# Shaping a minibinder against a P-II protein, side chain by side chain

The target, a P-II family nitrogen regulatory protein from Desulfoluna: MYLMMVVVQSEETADELITGFMDLGVTMSTVVDATDALEIISHHVPLFAGFRLMAGGGITRSRAIFSIVESDALLTRLKKFIGRTISGGREERGFYTVTPMTEGGPLSSLI

The starting design, a 76-residue helical minibinder: NNSAEGMSRDEIALLASAIQQYIQSPQFKQQLEQGLEYLKENGLDNPDVVRQVRREFESFKDELEEHIAELEAMLN

Predicted starting complex, target first:
Amino acid sequence: MYLMMVVVQSEETADELITGFMDLGVTMSTVVDATDALEIISHHVPLFAGFRLMAGGGITRSRAIFSIVESDALLTRLKKFIGRTISGGREERGFYTVTPMTEGGPLSSLI
Amino acid sequence: NNSAEGMSRDEIALLASAIQQYIQSPQFKQQLEQGLEYLKENGLDNPDVVRQVRREFESFKDELEEHIAELEAMLN
Repeated sequence: MYLMMVVVQSEETADELITGFMDLGVTMSTVVDATDALEIISHHVPLFAGFRLMAGGGITRSRAIFSIVESDALLTRLKKFIGRTISGGREERGFYTVTPMTEGGPLSSLI
Repeated sequence: NNSAEGMSRDEIALLASAIQQYIQSPQFKQQLEQGLEYLKENGLDNPDVVRQVRREFESFKDELEEHIAELEAMLN
């Protein structure tokens, strides 16, 4: 079981990812507004050229999507979906992480 | 927040716990270190940029802690 975090610089991309994640079977997700955070970190690959794509030059509207991913198969499908979503003619700066959870489950499982 | 509206109390608790484990993990700290190393390897690591990256990372951690508190409040 994994916690996947996806950080994107666009509300539209975040909404599209959330919708697609639900369609792929993600049931546990939350969204954190990261507007003032992670701009430079989220550009781990591209140089300052990425800033030219953020019209207005002002505050970015970053979103961090946290999802619990229950299997490796689902994780693989989510990664492919993210890749398709960001390659659809949109130039999105962002990053993702996958963190293995040591243990987790509903409290009812401990009865 | 819209993502929490369809979740049970157990699911909300699990998600809050997962985010808390993430921010306490070596993986979370490594993200900052990887970002700083990327800047250094590409000659982008002037002191002002490094300070901004560190500040942004700390601000992100604070936002995550606030969000965990919001999720935990839904469990009352």

The site is a largely hydrophobic sheet carrying the target's Leu3, Met5, Met28, Thr30, Phe66 and Ile68, beside a helical stretch holding its Ala37, Glu39, Ile40 and Ile41. The binder's first helix lies on the sheet, and its third runs from that helical stretch toward the target's Thr30.

All structures and binding effects here are model predictions, not experimental findings. Each step changes the baseline, the best binder so far.

## Step 1

Is the interaction likely to be reinforced by Leu15 to Tyr and Glu56 to Leu?

Result: No, it is likely badly undermined, and the binder has no dependable pose. In the baseline, Leu15 rests on the target's Ser29, Thr30 and Ile68, where a ring may not fit. Glu56 hydrogen-bonds to the target's backbone at Glu39 and Ile40, which a leucine side chain cannot do.

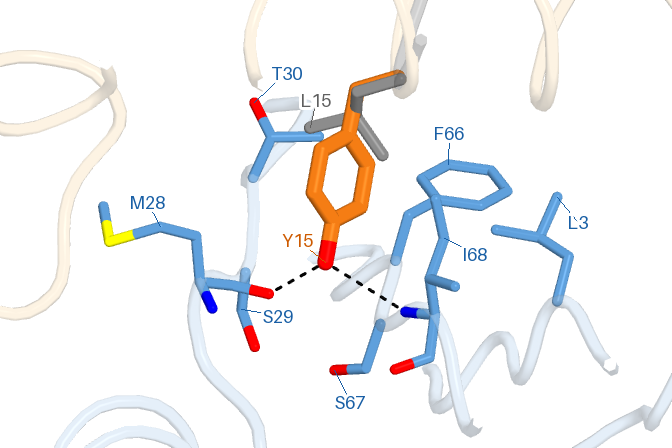
Leu15 to Tyr near the target's Ser29, Thr30 and Ile68, with the old side chain gray, the new one orange and the target blue. Throughout, dashed lines are the polar contacts of just the one model drawn; some don't hold up in repeat predictions, and the text doesn't count them.

## Step 2

Could Asn1 to His, Met7 to Phe and Tyr38 to Asp weaken the interaction?

Result: Yes, they likely weaken it greatly, leaving the placement uncertain. Of these, only Met7 has a firm contact, with the target's Met28. A rigid ring may suit that spot less than a flexible chain, though a charge replacing Tyr38 could also unsettle the binder's second helix.

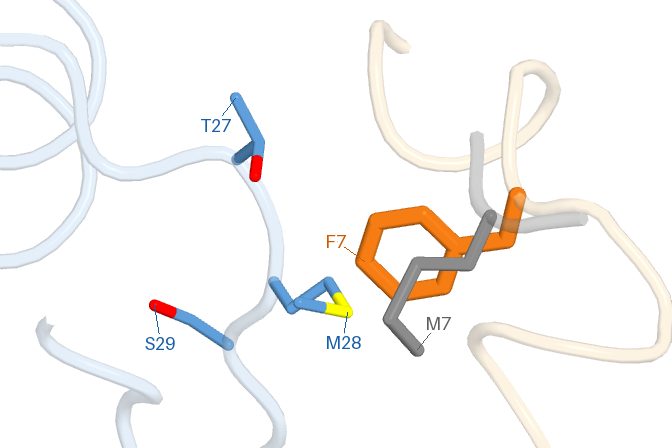
Met7 to Phe beside the target's Thr27, Met28 and Ser29.

## Step 3

Do Asn1 to Ser and Leu15 to Tyr strengthen or weaken the complex?

Result: They are predicted to weaken it, again without a reliable pose. Asn1 has no lasting contact with the target, so suspicion falls on Tyr15, which may crowd the sheet.

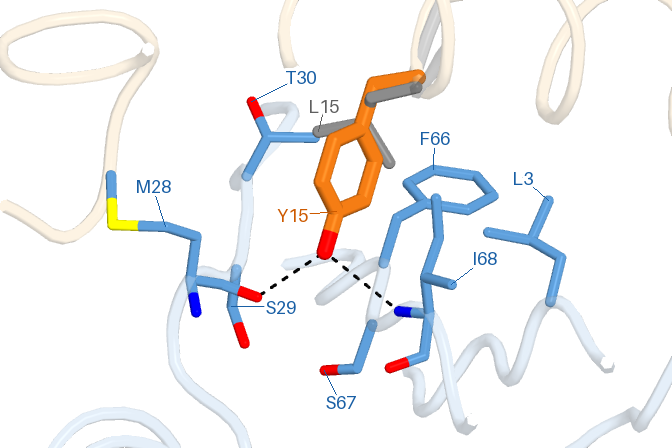
Leu15 to Tyr among the target's Met28, Thr30, Phe66 and Ile68.

## Step 4

Are Leu44 to Ile and Phe60 to Tyr expected to enhance or reduce affinity?

Result: They are expected to reduce it sharply, and no clear pose emerges. Leu44, in a loop, only grazes the target. Phe60, in the third helix, sits against the target's Met5, Ala34 and Leu38, oily surroundings that plausibly resist an added hydroxyl.

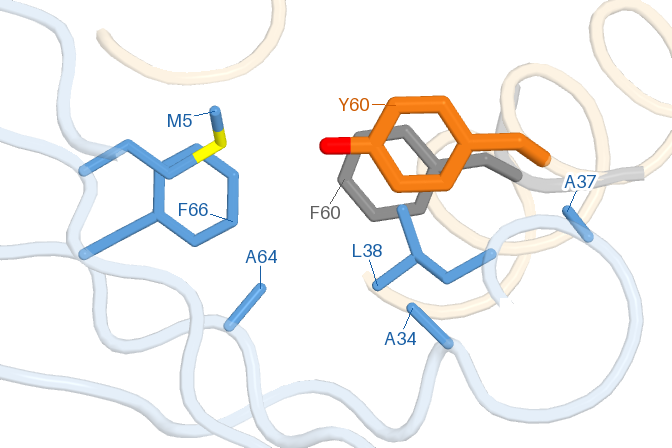
Phe60 to Tyr near the target's Met5, Ala34 and Leu38.

## Step 5

Are Val53 to Leu and Leu64 to Ile likely to reinforce the interaction?

Result: Yes, it is likely much reinforced, and this becomes the baseline. The longer Leu53 reaches the target's Ile41 as well as Ile40, while Ile64 keeps the target's Phe66 but leaves Val32. Elsewhere, the binder's Tyr22 gains a hydrogen bond to the target's Thr97, and its Gln31 meets Phe95, although its Ser3 loses a bond to Thr30. The pair may seat the helices better, but neither change can be credited alone.

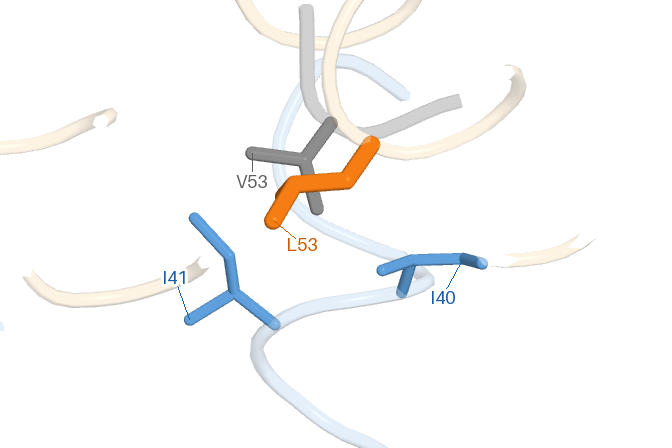
Val53 to Leu beside the target's Ile40 and Ile41.

## Step 6

Could Phe60 to Leu and Glu63 to Trp weaken the interaction?

Result: Yes, likely by a lot, with no convincing pose. Phe60 now fits among the target's Met5, Ala34, Ala37 and Ala64, a space leucine may underfill. Glu63 lies against the target's Ala34, where tryptophan may be too bulky.

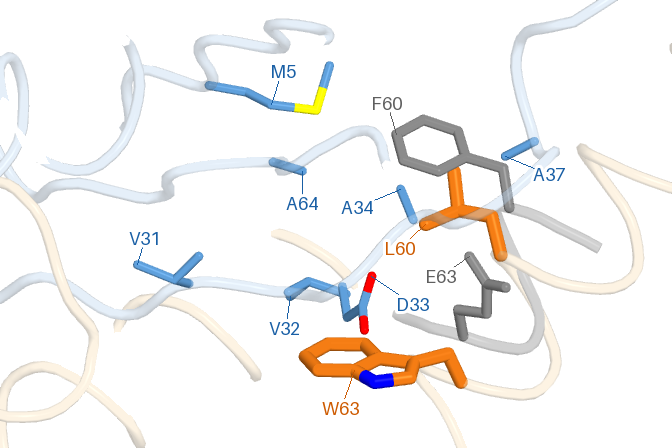
Phe60 to Leu and Glu63 to Trp, overlaid on the earlier pose near the target's Met5, Ala34 and Ala37.

## Step 7

Do Leu14 to Glu and Phe60 to Leu strengthen or weaken the complex?

Result: They should weaken it severely, and the binder's position becomes unclear. Leu14, in the first helix, covers the target's Met28 and Ile68. Burying a charge there is probably costly, on top of losing the ring at position 60.

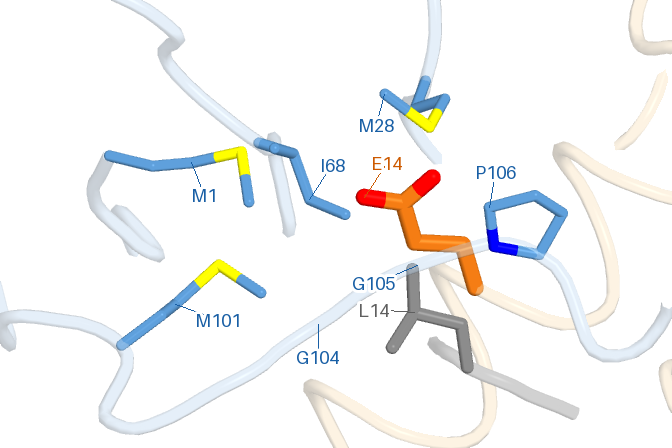
Leu14 to Glu near the target's Met28, Ile68 and Gly104.

## Step 8

Should Leu53 to Glu and Phe60 to Tyr raise or lower affinity?

Result: They are expected to lower it steeply. Glu53 leaves the target's Ile40 and Ile41, which offer a carboxylate little. Tyr60 keeps the target's Met5 but trades its alanines for Phe48 and Phe51, and the bond from binder Tyr22 to target Thr97 disappears. Added polarity seems to rearrange this hydrophobic patch.

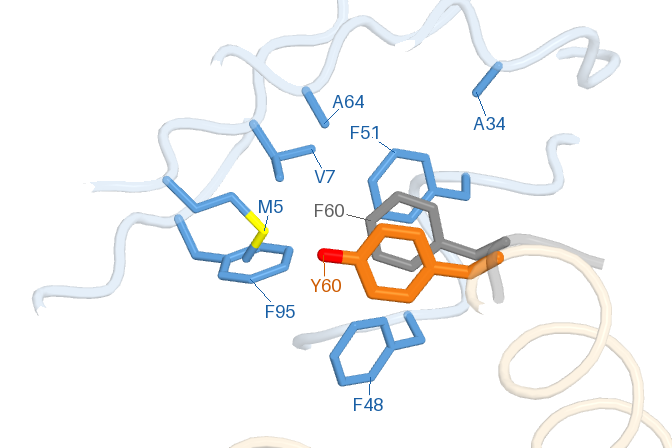
Phe60 to Tyr with the target's Met5, Phe48 and Phe51.

## Step 9

Is the interaction likely to be reinforced by Glu56 to Lys, Phe57 to Leu and Glu63 to Tyr?

Result: No, it is likely heavily undermined, with no trustworthy pose. Glu56 sits near the like-charged Glu39 of the target, so lysine looks attractive, but it cannot accept the backbone hydrogen bonds that glutamate does. Phe57 has no stable contact here, and Tyr63 adds bulk by the target's Ala34. The cause remains open.

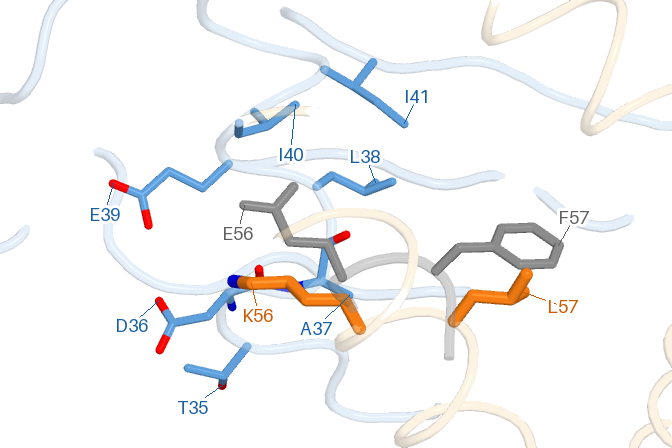
Glu56 to Lys and Phe57 to Leu, overlaid on the earlier pose near the target's Glu39, Ile40 and Ile41.

## Step 10

Could Tyr22 to Met, Val49 to Ile and Glu56 to Asp weaken the interaction?

Result: Yes, they likely weaken it. Met22 still covers the target's Leu3, Met5 and Phe66 but loses the hydrogen bond to Thr97. The shorter Asp56 gives up its bonds to the target's backbone and merely brushes Ala37. Position 49 hardly participates, so the lost polar contacts are the likelier cause.

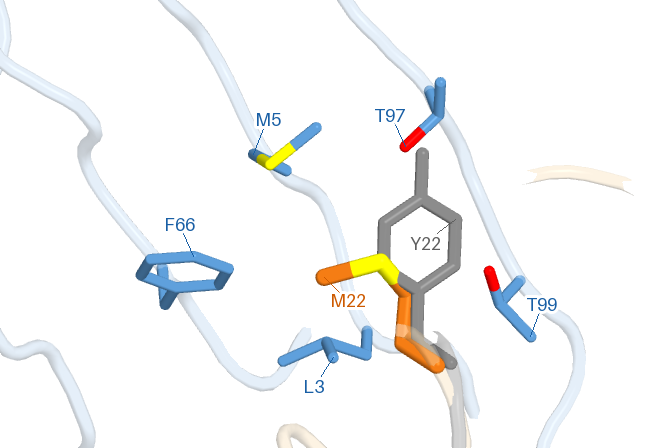
Tyr22 to Met among the target's Leu3, Met5, Phe66 and Thr97.

## Step 11

Do Asp10 to Tyr and Leu14 to Tyr strengthen or weaken the complex?

Result: They are predicted to weaken it greatly. Tyr10 keeps the contact with the target's Pro106, and Tyr14 retains Met28 and Ile68 while adding Met1. Yet the binder shifts, suggesting that the rings fit only by displacing the first helix.

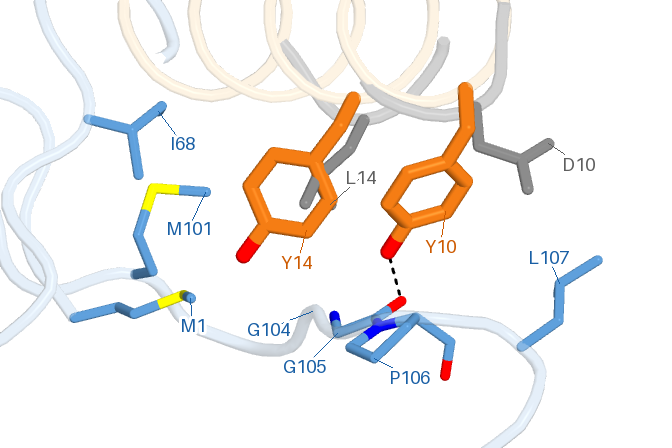
Leu14 to Tyr and Asp10 to Tyr near the target's Met1, Ile68 and Pro106.

## Step 12

Are Ile19 to Thr, Leu44 to Ile and Ile64 to Pro expected to enhance or reduce affinity?

Result: They are expected to reduce it drastically, leaving no settled pose. Ile19 and Ile64 both press on the target's Phe66, while Leu44 is peripheral. Threonine offers less hydrophobic surface, and proline probably disrupts the third helix.

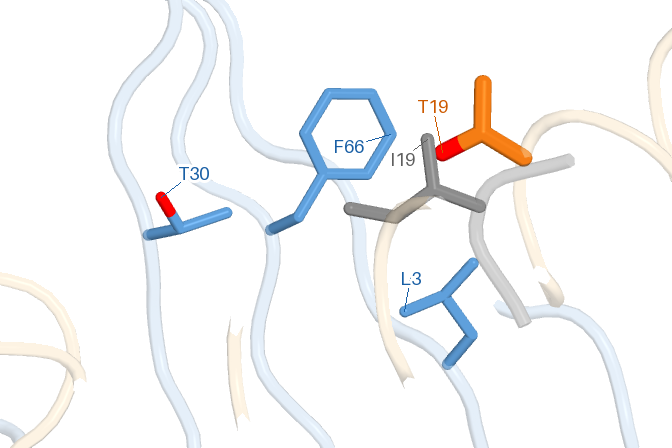
Ile19 to Thr, overlaid on the earlier pose beside the target's Leu3, Thr30 and Phe66.

## Step 13

Are Gln31 to Ile and Glu56 to His likely to reinforce the interaction?

Result: Yes, it is likely reinforced, and both changes enter the baseline. Ile31, in the second helix, gives the target's Phe95 a nonpolar partner. His56 forgoes the backbone bonds, so those are evidently dispensable, and lies against the target's Asp36 and Glu39 without glutamate's charge repulsion. The binder's Glu63 also gains hydrogen bonds to the target's Thr35. Either change could be responsible.

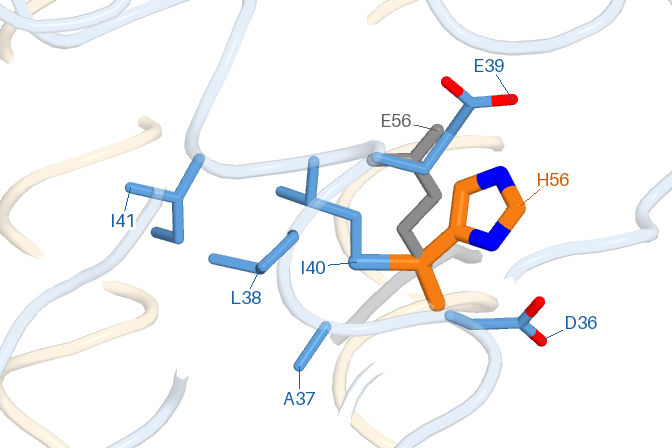
Glu56 to His beside the target's Asp36, Glu39 and Ile40.

## Step 14

Could Ser3 to Pro, Glu11 to Gln and Leu15 to Met weaken the interaction?

Result: Unlikely; it should stay similar, and the baseline is unchanged. Pro3 makes a backbone hydrogen bond to the target's Thr30, Gln11 stays on its Met28, and Met15 extends to its Met28 and Phe66. Losses may offset this, as binder Ile19 leaves target Leu3 and binder His67 stops packing against Thr30.

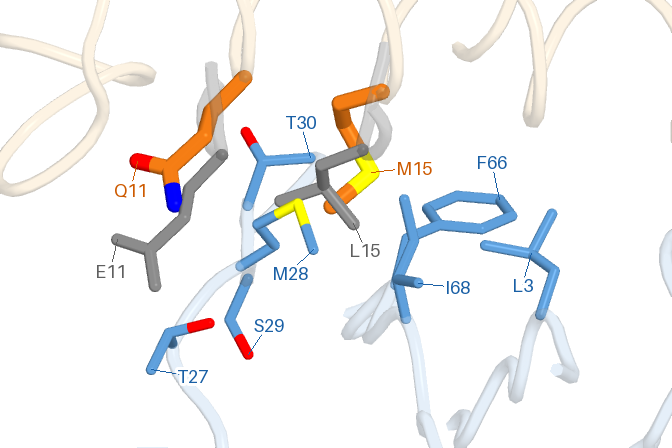
Leu15 to Met and Glu11 to Gln near the target's Met28, Thr30 and Phe66.

## Step 15

Do Leu14 to Tyr and Leu15 to Tyr strengthen or weaken the complex?

Result: They should weaken it severely, and the pose is no longer well defined. Both leucines touch the target's Ile68, and this closely packed part of the sheet appears to lack room for rings.

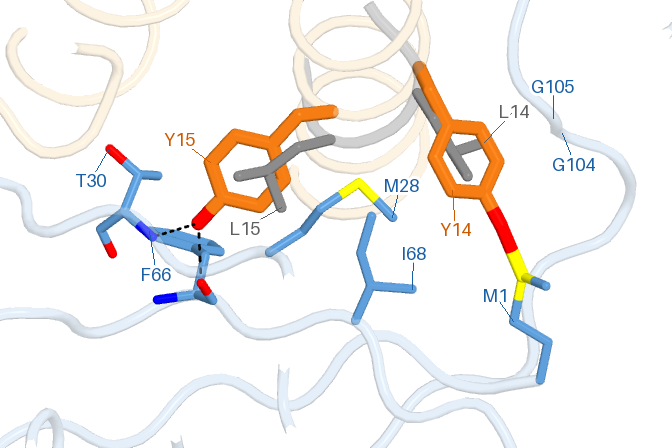
Leu14 to Tyr and Leu15 to Tyr near the target's Met28, Thr30 and Ile68.

## Step 16

Should Asp10 to Tyr and Phe57 to Arg raise or lower affinity?

Result: They are expected to lower it sharply. Tyr10 still meets the target's Pro106, and Arg57, like Phe57, only skims its Ile40, so these contacts explain little. The binder does move, as in step 11, losing the contact from its Gln27 to the target's Thr99 and the bond from its Ser59 to Asp36.

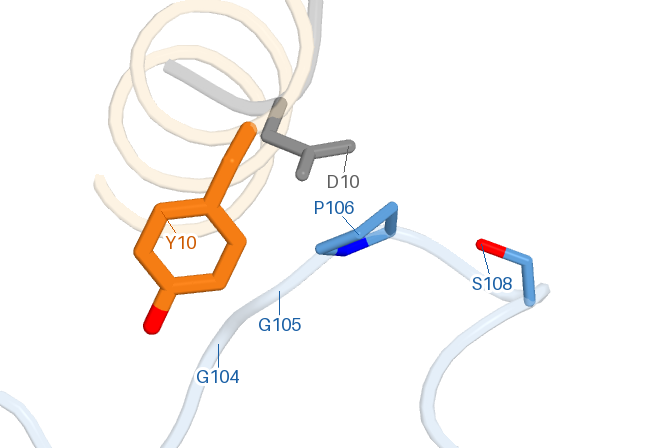
Asp10 to Tyr beside the target's Gly105 and Pro106.

## Step 17

Is the interaction likely to be reinforced by Leu15 to Met, Leu53 to Val and Phe57 to His?

Result: Yes, it is likely reinforced, and all three carry forward. Flexible Met15 again adds the target's Met28 and Phe66. Val53, the original residue, holds the target's Ile40, which His57 now also packs against. The binder's Phe60 gains the target's Val7, and its Ile31 gains Thr97. Since Met15 came with no net gain in step 14, the benefit may depend on the combination.

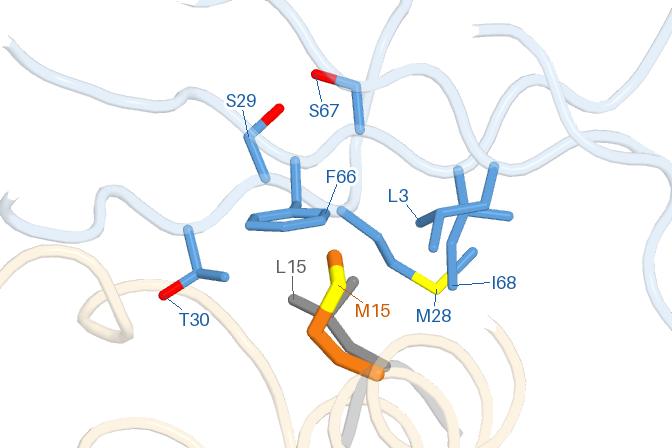
Leu15 to Met among the target's Met28, Thr30, Phe66 and Ile68.

## Step 18

Could Ile31 to Phe and Leu32 to Ile weaken the interaction?

Result: Yes, likely by a wide margin. Ile31 nestles among the target's Ile40, Ile41, Phe95 and Thr97. Phe31 swaps Thr97 for Ala37, while binder Tyr22 loses its packing on Thr97 and binder Phe60 leaves Val7. The ring may wedge its neighbors away, though Ile32, with no steady target contact, could disturb the helix.

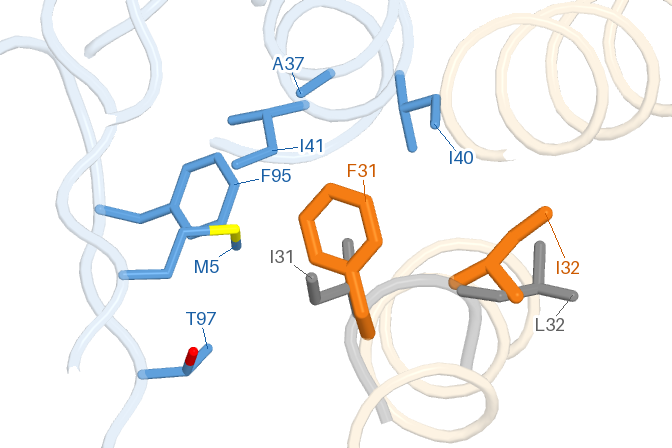
Ile31 to Phe and Leu32 to Ile near the target's Ile40, Ile41, Phe95 and Thr97.

## Step 19

Do Gln21 to Thr and Gln27 to Glu strengthen or weaken the complex?

Result: They are predicted to do neither, so the baseline stays. Thr21 drops the hydrogen bond to the target's Thr102, and Glu27 keeps the contact with its Thr99. These edge positions seem tolerant.

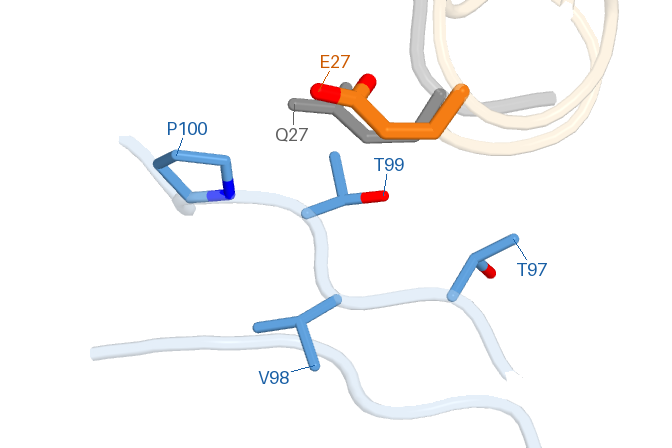
Gln27 to Glu beside the target's Thr99 and Pro100.

## What this target wants

The best design comes from step 17: NNSAEGMSRDEIALMASAIQQYIQSPQFKQILEQGLEYLKENGLDNPDVVRQVRRHHESFKDEIEEHIAELEAMLN

It differs from the start by Leu15 to Met, Gln31 to Ile, Glu56 to His, Phe57 to His and Leu64 to Ile, and is predicted to bind far better, with a confidently modelled interface.

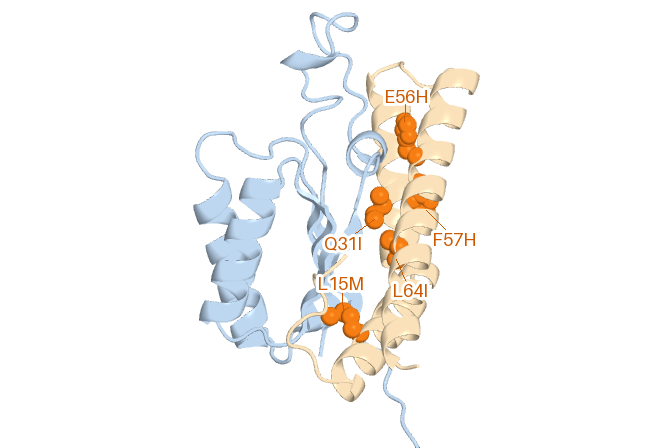
The final complex, with the target pale blue, the binder pale orange and the side chains that differ from the start as orange spheres.

Changes always came in groups, so preferences at single positions are inferences. On the target's sheet, the predictions favor nonpolar chains without rings at binder positions 14, 15, 19 and 64. They favor rings at Phe60, between the target's Met5 and nearby alanines, and at Tyr22, which pairs packing with a hydrogen bond to Thr97.

Around the target's Ile40, they favor modest hydrophobic residues, Ile31 and Val53 or Leu53, with histidine at 57. Beside its acidic Asp36 and Glu39 they favor His56, while binder Glu63 and His67 supply hydrogen bonds to the target's Thr35 and Thr30.

The predictions argue against tyrosine at binder positions 10, 14 and 15, aromatic bulk at 31 or 63, negative charge at 14 or 53, leucine or tyrosine at 60, and proline within the third helix.